A phenylalanine on a loop is the most distinctive residue of this site, which also takes in strands and a helical face bordered by charged side chains. The target is an HTH LytTR-type domain-containing protein from Lactococcus, possibly a single domain of it, and the binder is a helical minibinder of 91 residues. All structures and binding effects described here are computed, and none comes from experiment.

Target sequence: MKLKKQIDPNIEEAEIVIVARRQEEFSAIVKEYHLEDLSSIDNEKLYLATNKGFEIVNIREILYLKSEKNYLDFHMTDGVIRVRSPLYFYEKKLALNFIKISRNTLVNFEQIRRLETDFVYGVLLYLGNEKLPVSRKYLANINKKLEEGAKK

Starting binder: DRFVDPAEFRRFRREIETAYRRISRLLRDLARLRDDPEYRRLEDLALALKILYLYQRRHPGRVTREDVARNRAAVRRIVAAFRAYRRRARR

Co-folded model of the target and the binder:
């Protein structure tokens, strides 16, 4: 594990940057050095290039992502942010707490208000004011996430 | 709307668990039909029941009587579809 030193008099507060190959390695470092209270800042922002410029968003405030043609819509608690990006880029980047529920939709598991069974669609997820069906091929993703949580 | 009490919520969860375990057993007994599109749809509905059970265990939350009624109706329709499928598969 490497330690880098940088002194910058222009920053407003000190930063800790953890660069790890896998989430498990990151979590082990956080636990070993008792950094749990700092986790809310260091991994929780995205920088989005929109047609109106650069926007910084908190990942916790994202409800779901939906792709349409060449655009990807970030459905936020307070609006929608559109970027030109493929969904798969964010599938990897947001893998910790986001679940793919269809070919074009990635949901924030922590933002699910309610989950219901439906005879036609199987599973319905409620996020914000929306209800989103989980496509047949993607039911296993939700089951896996829930089984992982049950071990805790 | 009124929220259901803990005892009513536990009964609801047991109904879901009973349904998905029974349906899973029936699907295993009919595994020779696994290439049938209707069998595959019923597998997906069984998985949906499992997902609902696991979610309710982790998120007991505040649920209304209307929420429980909607889910019970869906569960009953799923169970009925399995029973109909089993009858047809017996020939």
């Amino acid at each position: 594990m490497k330690l880098k030193k940088q002194i910058d008099p222009n920053i407003e507060e000190a930063e800790i940057v953890i660069v790890a190959r896998r989430q498990e390695e990151f979590s082990a470092i956080v636990k070993e050095y008792h950094l749990e209270d700092l986790s809310s800042i260091d991994n929780e922002k995205l920088y989005l290039a929109t047609n109106k410029g650069f926007e910084i968003v908190n990942i916790r405030e994202i409800l779901y992502l939906k792709s349409e043609k060449n655009y990807l819509d970030f459905h936020m608690t307070d609006g929608v942010i559109r970027v030109r990006s493929p969904l798969y880029f964010y599938e990897k980047k947001l893998a910790l707490n986001f679940i793919k529920i269809s070919r074009n939709t990635l949901v924030n598991f922590e933002q699910i208000r309610r989950l219901e069974t439906d005879f036609v669609y199987g599973v319905l997820l409620y996020l914000g004011n929306e209800k989103l069906p989980v496509s047949r091929k993607y039911l296993a993703n939700i089951n896996k996430k829930l089984e992982e949580g049950a071990k805790k | 709307d009124r929220f259901v009490d803990p005892a009513e919520f536990r009964r609801f969860r047991r109904e879901i668990e009973t349904a998905y375990r029974r349906i899973s057993r029936l699907l295993r007994d009919l595994a020779r039909l696994r290439d049938d599109p209707e069998y595959r749809r019923l597998e997906d509905l069984a998985l949906a029941l499992k997902i609902l059970y696991l979610y309710q265990r982790r998120h007991p939350g505040r649920v209304t009587r209307e929420d429980v009624a909607r889910n019970r109706a869906a569960v009953r329709r799923i169970v009925a579809a399995f029973r109909a499928y089993r009858r047809r598969a017996r020939r």

The binder meets the target mainly through its second and third helices. Every change is made in the binder, and every residue numbered above 100 belongs to the target. Each variant is built from and compared with the incumbent, the best design up to that point.

The first variant changes tyrosine 55 to phenylalanine and aspartate 67 to phenylalanine. Tyr55 lies against the target's Ile112, Arg114, Leu115 and Leu146 and hydrogen-bonds to the Ile112 backbone, while Asp67 forms a salt bridge with Arg114. Affinity is expected to stay about the same, and the starting design remains the incumbent. Phe55 keeps the packing without the hydrogen bond, and Phe67 rests on Arg114 and Glu116. Removing a negative charge near Glu116 may offset the lost polar bonds.

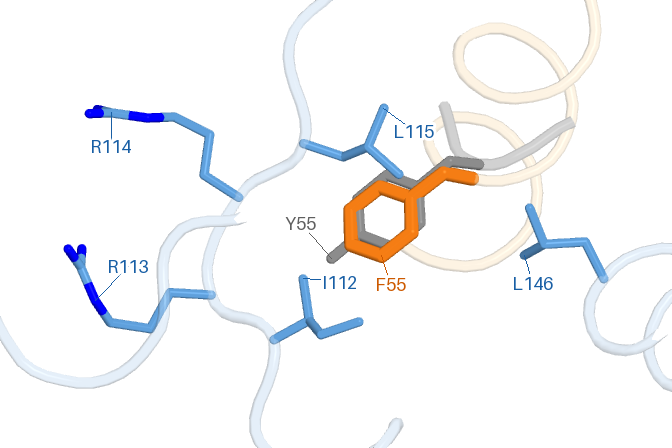
Tyrosine 55 to phenylalanine beside Ile112, Arg114, Leu115 and Leu146, with the old side chain gray, the new one orange and the target's residues blue. Throughout, dashed lines are the polar contacts of just the one model drawn; the description keeps to bonds found in a majority of the models.

Leucine 45 to glutamate is paired with isoleucine 51 to threonine, both in the second helix. Leu45 touches Phe119, and Ile51 sits among Leu115, Val123, Leu139, Ile142, Asn143 and Leu146. This variant is expected to be a weaker binder. Glu45 leaves the interface, and Thr51 hydrogen-bonds to Asn143 but loses Leu115, Ile142 and Leu146. Polar side chains probably suit these hydrophobic surfaces poorly.

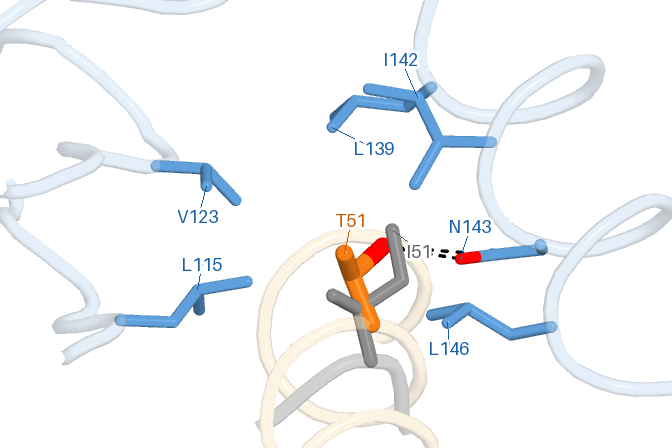
Isoleucine 51 to threonine among Leu115, Val123, Leu139, Ile142, Asn143 and Leu146.

Next come arginine 41 to threonine and leucine 47 to methionine. Arg41 hydrogen-bonds to the Phe119 backbone, and Leu47 covers Leu139 and Asn143. The pair is expected to reduce affinity. Met47 keeps the same neighbours, whereas Thr41 loses the hydrogen bond and only grazes Arg136. Either threonine's short reach or methionine's flexibility could be responsible.

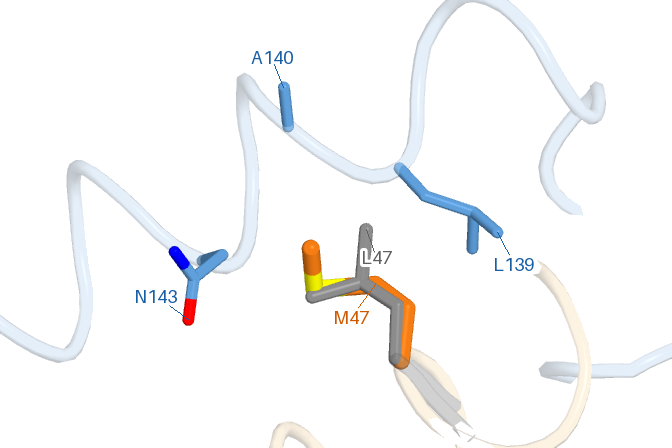
Leucine 47 to methionine beside Leu139, Ala140 and Asn143.

Alanine 48 to valine and arginine 58 to tyrosine alter residues that rest on the target's Gly122 and Gly149, respectively. A weaker binder is expected. Val48 adds Thr117, Val123 and Leu139 as neighbours, and Tyr58 reaches Ala150 and hydrogen-bonds to its backbone. These gains do not explain the result, although valine may crowd the interface and is less suited to a helix than alanine.

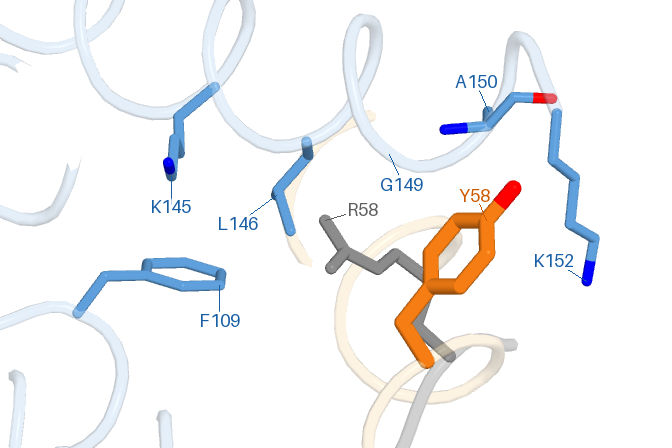
Arginine 58 to tyrosine near Phe109, Leu146, Gly149 and Ala150.

Another variant combines arginine 41 to histidine with arginine 58 to glutamine, at the contacts with the Phe119 backbone and Gly149. It is expected to leave affinity essentially unchanged and is not retained. His41 only brushes Phe119, Val120 and Arg136, while Gln58 stays on Gly149 and hydrogen-bonds to the Leu146 backbone. One backbone bond may compensate for the other.

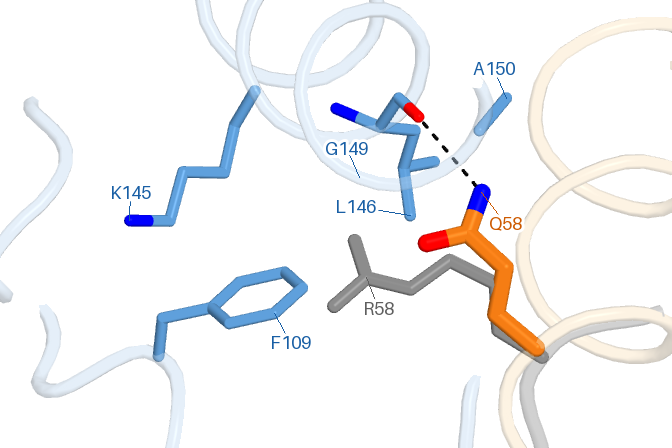
Arginine 58 to glutamine near Phe109, Leu146, Gly149 and Ala150.

Leucine 49 to phenylalanine accompanies arginine 58 to methionine. Leu49 has only a marginal contact with Thr117, and Arg58 lies on Gly149. Together the changes are expected to reduce affinity. Phe49 remains marginal and Met58 spreads over Phe109, Gly149 and Ala150, but the binder's Arg70 loses its salt bridge with Glu116. A small shift of the third helix may outweigh the added packing.

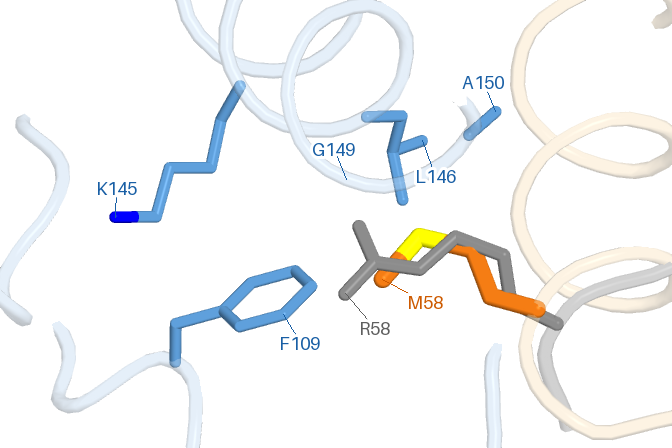
Arginine 58 to methionine near Phe109, Gly149 and Ala150.

Arginine 58 to phenylalanine is then tested with arginine 77 to tryptophan, which replaces a third-helix contact with Phe119. The result is expected to be a much weaker binder. Phe58 trades Gly149 for Ala150, and Trp77 still touches Phe119. The contacts say little about so large an effect, but bulky rings may be poor substitutes for flexible, well-solvated side chains at the rim.

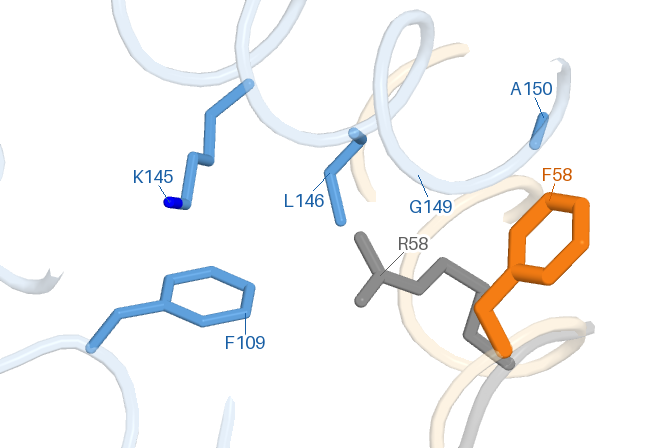
Arginine 58 to phenylalanine near Phe109, Gly149 and Ala150.

The following variant carries aspartate 44 to leucine and alanine 81 to lysine. Asp44 touches Leu139 and forms a salt bridge with Arg136, and Ala81 faces Phe119. These changes are expected to reduce affinity sharply. Both new residues keep their neighbours, but the salt bridge disappears and the binder's Leu45 comes away from Phe119. Lysine may crowd that ring, and leucine offers Arg136 no polar partner.

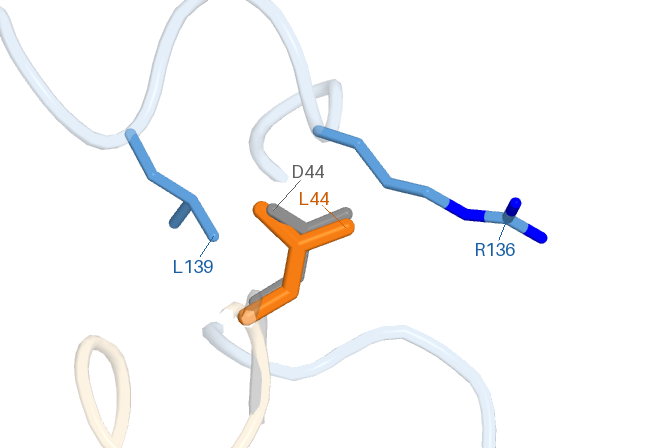
Aspartate 44 to leucine beside Arg136 and Leu139.

Leucine 42 to phenylalanine is combined with tyrosine 55 to phenylalanine. Leu42 has no lasting contact with the target, while Tyr55 holds the Ile112 backbone and lies against Arg114, Leu115 and Leu146. The variant is expected to enhance affinity and becomes the incumbent, carrying both changes forward. Phe55 keeps the packing without the hydrogen bond, and Phe42 makes no consistent contact, so the interface does not explain the gain. Phe42 may act through the binder's own fold, but neither change is tested alone.

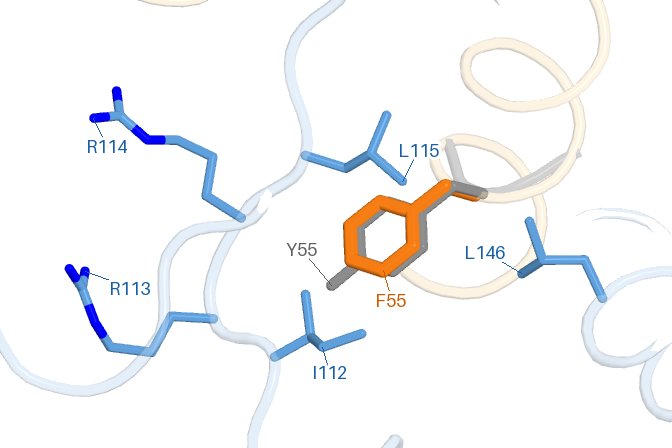
Tyrosine 55 to phenylalanine beside Ile112, Arg114, Leu115 and Leu146.

On this incumbent, arginine 57 to lysine and arginine 77 to lysine alter a faint contact with Ala150 and a firmer one with Phe119. A comparable binder is expected, so the incumbent stands. Lys57 makes no persistent contact and Lys77 still lies along Phe119, presumably because lysine preserves both the charge and the aliphatic stem.

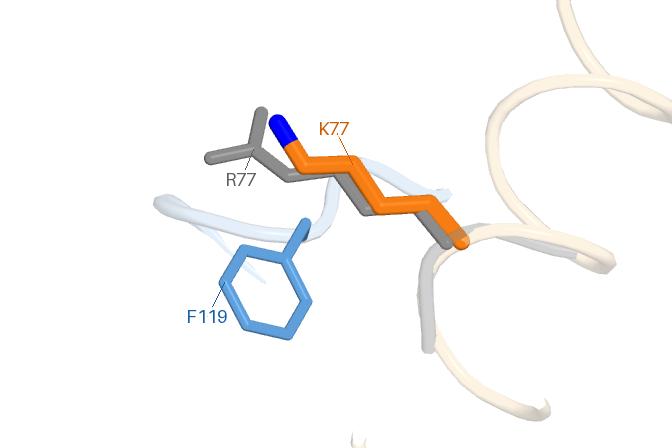
Arginine 77 to lysine beside Phe119.

Aspartate 44 to proline comes with isoleucine 51 to tyrosine. Asp44 pairs with Arg136, and Ile51 fills the hydrophobic patch around Leu115, Val123 and Ile142. A far weaker binder is expected. The complex cannot be placed reliably, so no new contacts can be assigned. Proline probably disrupts the second helix, and tyrosine may be too large for the patch.

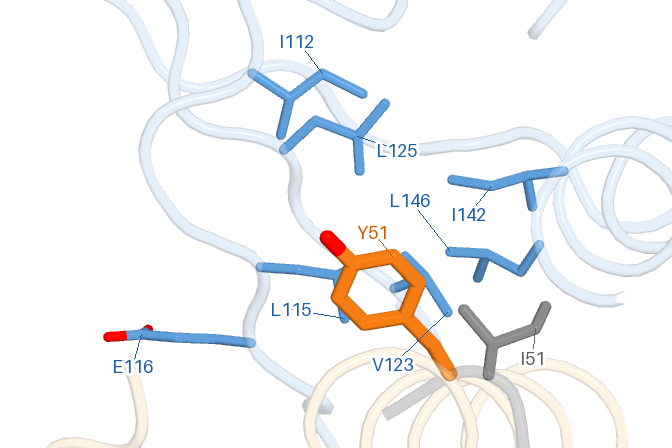
Isoleucine 51 to tyrosine, superimposed on the earlier design's pose, among Leu115, Val123, Ile142 and Leu146.

Leucine 47 to alanine is tested alongside arginine 77 to lysine, at the contacts with Leu139 and Asn143 and with Phe119, respectively. The combination is expected to reduce affinity. Ala47 scarcely reaches Leu139 and loses Asn143, while Lys77 stays on Phe119. Because Lys77 was tolerated in an earlier variant of this incumbent, the lost packing at position 47 is the likelier cause.

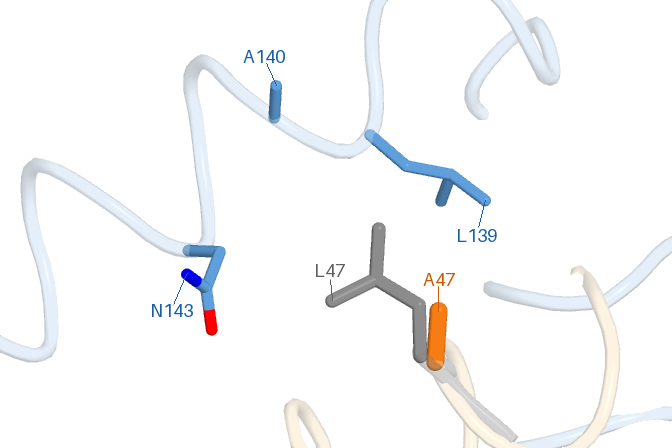
Leucine 47 to alanine beside Leu139, Ala140 and Asn143.

In the third helix, arginine 70 to glutamine joins isoleucine 78 to tyrosine. Arg70 forms a salt bridge with Glu116 near the like-charged Arg114, and in this incumbent Ile78 touches Phe119. This variant is expected to bind more weakly. Gln70 exchanges the bridge for a hydrogen bond to Arg114. Tyr78 lies along Thr117, Asp118 and Phe119 and bonds to the backbone of Asp118 and Gly122. However, the binder's Ala48 loses Gly122 and Ile51 loses Val123, suggesting that the ring wedges the loop away from the second helix.

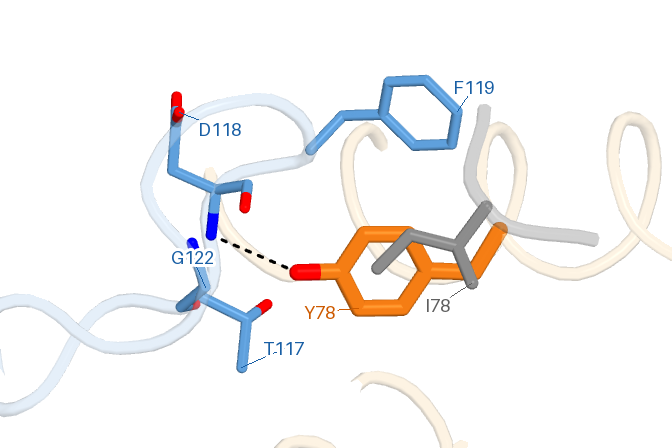
Isoleucine 78 to tyrosine beside Thr117, Asp118, Phe119 and Gly122.

Phenylalanine 55 to valine is paired with alanine 81 to leucine. Phe55 spans Ile112, Arg114, Leu115 and Leu146, and Ala81 faces Phe119. The changes are expected to reduce affinity greatly. Val55 retains only Ile112, probably leaving a gap. Leu81 still touches Phe119, but contacts around that loop rearrange and the binder's Arg41 loses its backbone bond, which is consistent with crowding.

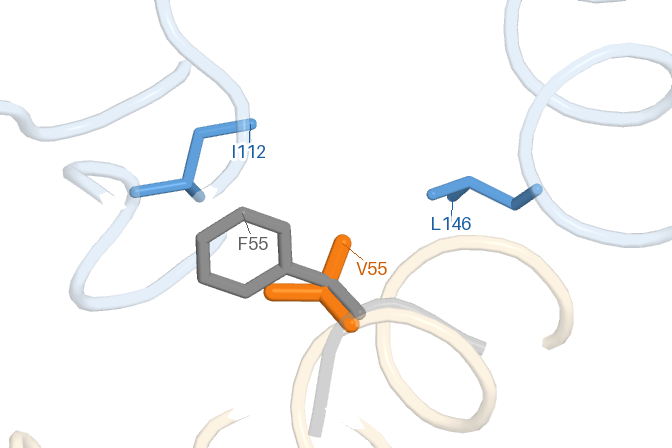
Phenylalanine 55 to valine beside Ile112 and Leu146, with the old binder superimposed on the new pose.

Arginine 41 to histidine and arginine 58 to glutamine now return on the current incumbent. Here Arg41 bonds to the Phe119 backbone, while Arg58 touches Phe109 and forms a salt bridge with Glu110. The variant is expected to be a stronger binder, and both changes pass into the new incumbent. His41 nestles against Phe119 and Arg136, hydrogen-bonding to the backbone of the former and also to the latter. Gln58 bonds to the Leu146 backbone and lies over Gly149 and Ala150, and the binder's Arg62 gains a bond to the Ile112 backbone. The pair was neutral on the starting design, so its benefit appears to depend on the background containing Phe42 and Phe55.

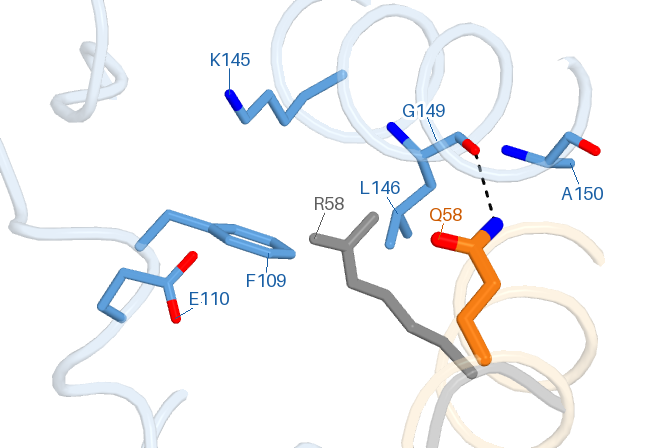
Arginine 58 to glutamine near Phe109, Glu110, Leu146, Gly149 and Ala150.

Arginine 22 to aspartate, in the first helix, and tyrosine 85 to phenylalanine, in the third, involve residues without regular target contacts. No appreciable change in affinity is expected, and neither is kept. The new side chains also stay clear of the target, which probably accounts for the tolerance.

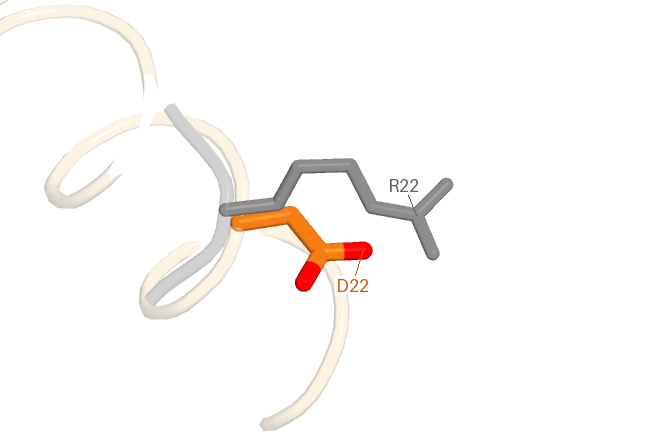
Arginine 22 to aspartate, with no target residue near enough to be drawn.

Aspartate 44 to serine is combined with alanine 74 to serine. In this incumbent Asp44 touches Arg136 and Leu139 without a salt bridge, and Ala74 rests on Thr117. Affinity is expected to hold steady, leaving the incumbent in place. Ser44 keeps Arg136 but loses Leu139, and Ser74 hydrogen-bonds to Thr117, including its backbone. Small polar residues seem acceptable at both positions, although a gain at one could mask a loss at the other.

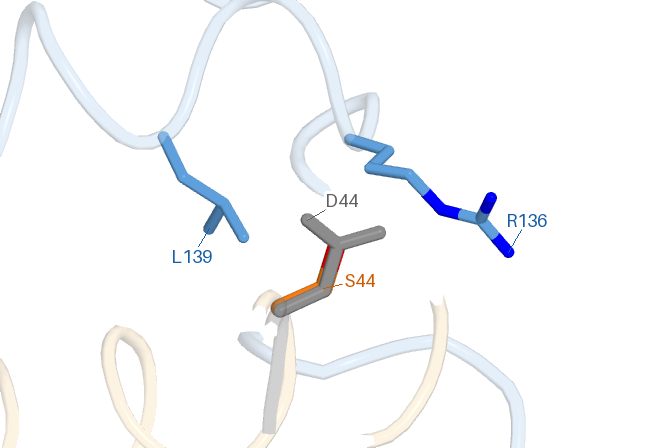
Aspartate 44 to serine beside Arg136 and Leu139.

Leucine 49 to aspartate and leucine 52 to phenylalanine both fall in the second helix. Leu49 grazes Thr117, and Leu52 lies against Leu115 and Thr117. This variant is expected to be a much weaker binder. Its position on the target is too uncertain for contacts to be read. Aspartate may destabilize the helical bundle, and phenylalanine may not fit against the target's strand.

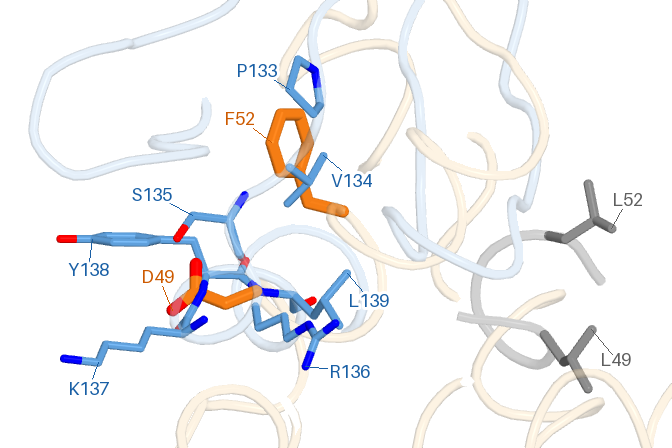
Leucine 52 to phenylalanine and leucine 49 to aspartate, superimposed on the earlier design's pose, with target residues Pro133 to Leu139 drawn.

The best design overall carries arginine 41 to histidine, leucine 42 to phenylalanine, tyrosine 55 to phenylalanine and arginine 58 to glutamine. It is expected to be a much stronger binder than the start, and its interface is predicted with confidence. In this complex Phe42 also reaches Phe119, and the binder's Arg62 forms a salt bridge with Glu110.

Final binder: DRFVDPAEFRRFRREIETAYRRISRLLRDLARLRDDPEYRHFEDLALALKILYLFQRQHPGRVTREDVARNRAAVRRIVAAFRAYRRRARR

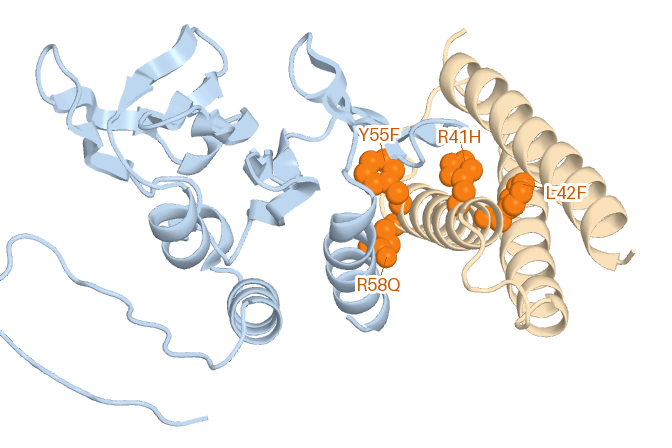
The whole final complex, with the target pale blue, the binder pale orange and the side chains that differ from the start shown as orange spheres.

Because the changes come in pairs, preferences at single positions are inferences. The predictions favor a closely fitted hydrophobic face on the binder's second helix: Ile51 in the patch formed by the target's Leu115, Val123, Leu139, Ile142 and Leu146, flanked by Leu47 and Leu52, with an aromatic ring at position 55 that needs no hydroxyl. Around the target's Phe119 they favor nonpolar packing from Phe42, Leu45 and Ile78, a long arginine or lysine at position 77, and alanine at position 81 and at position 48, opposite Gly122.

At the edges, the predictions favor polar side chains: histidine at position 41 and glutamine at position 58, both bonding to the target's backbone, and a small polar residue at position 44 beside Arg136. The best design also keeps salt bridges from its Lys50, Arg62, Asp67 and Arg70 to Glu147, Glu110, Arg114 and Glu116, respectively. They argue against shrinking the core side chains or making them polar, adding bulk at positions 48, 51, 52, 78 or 81, placing hydrophobic or aromatic residues at position 58, and putting proline or a potentially buried charge in the second helix.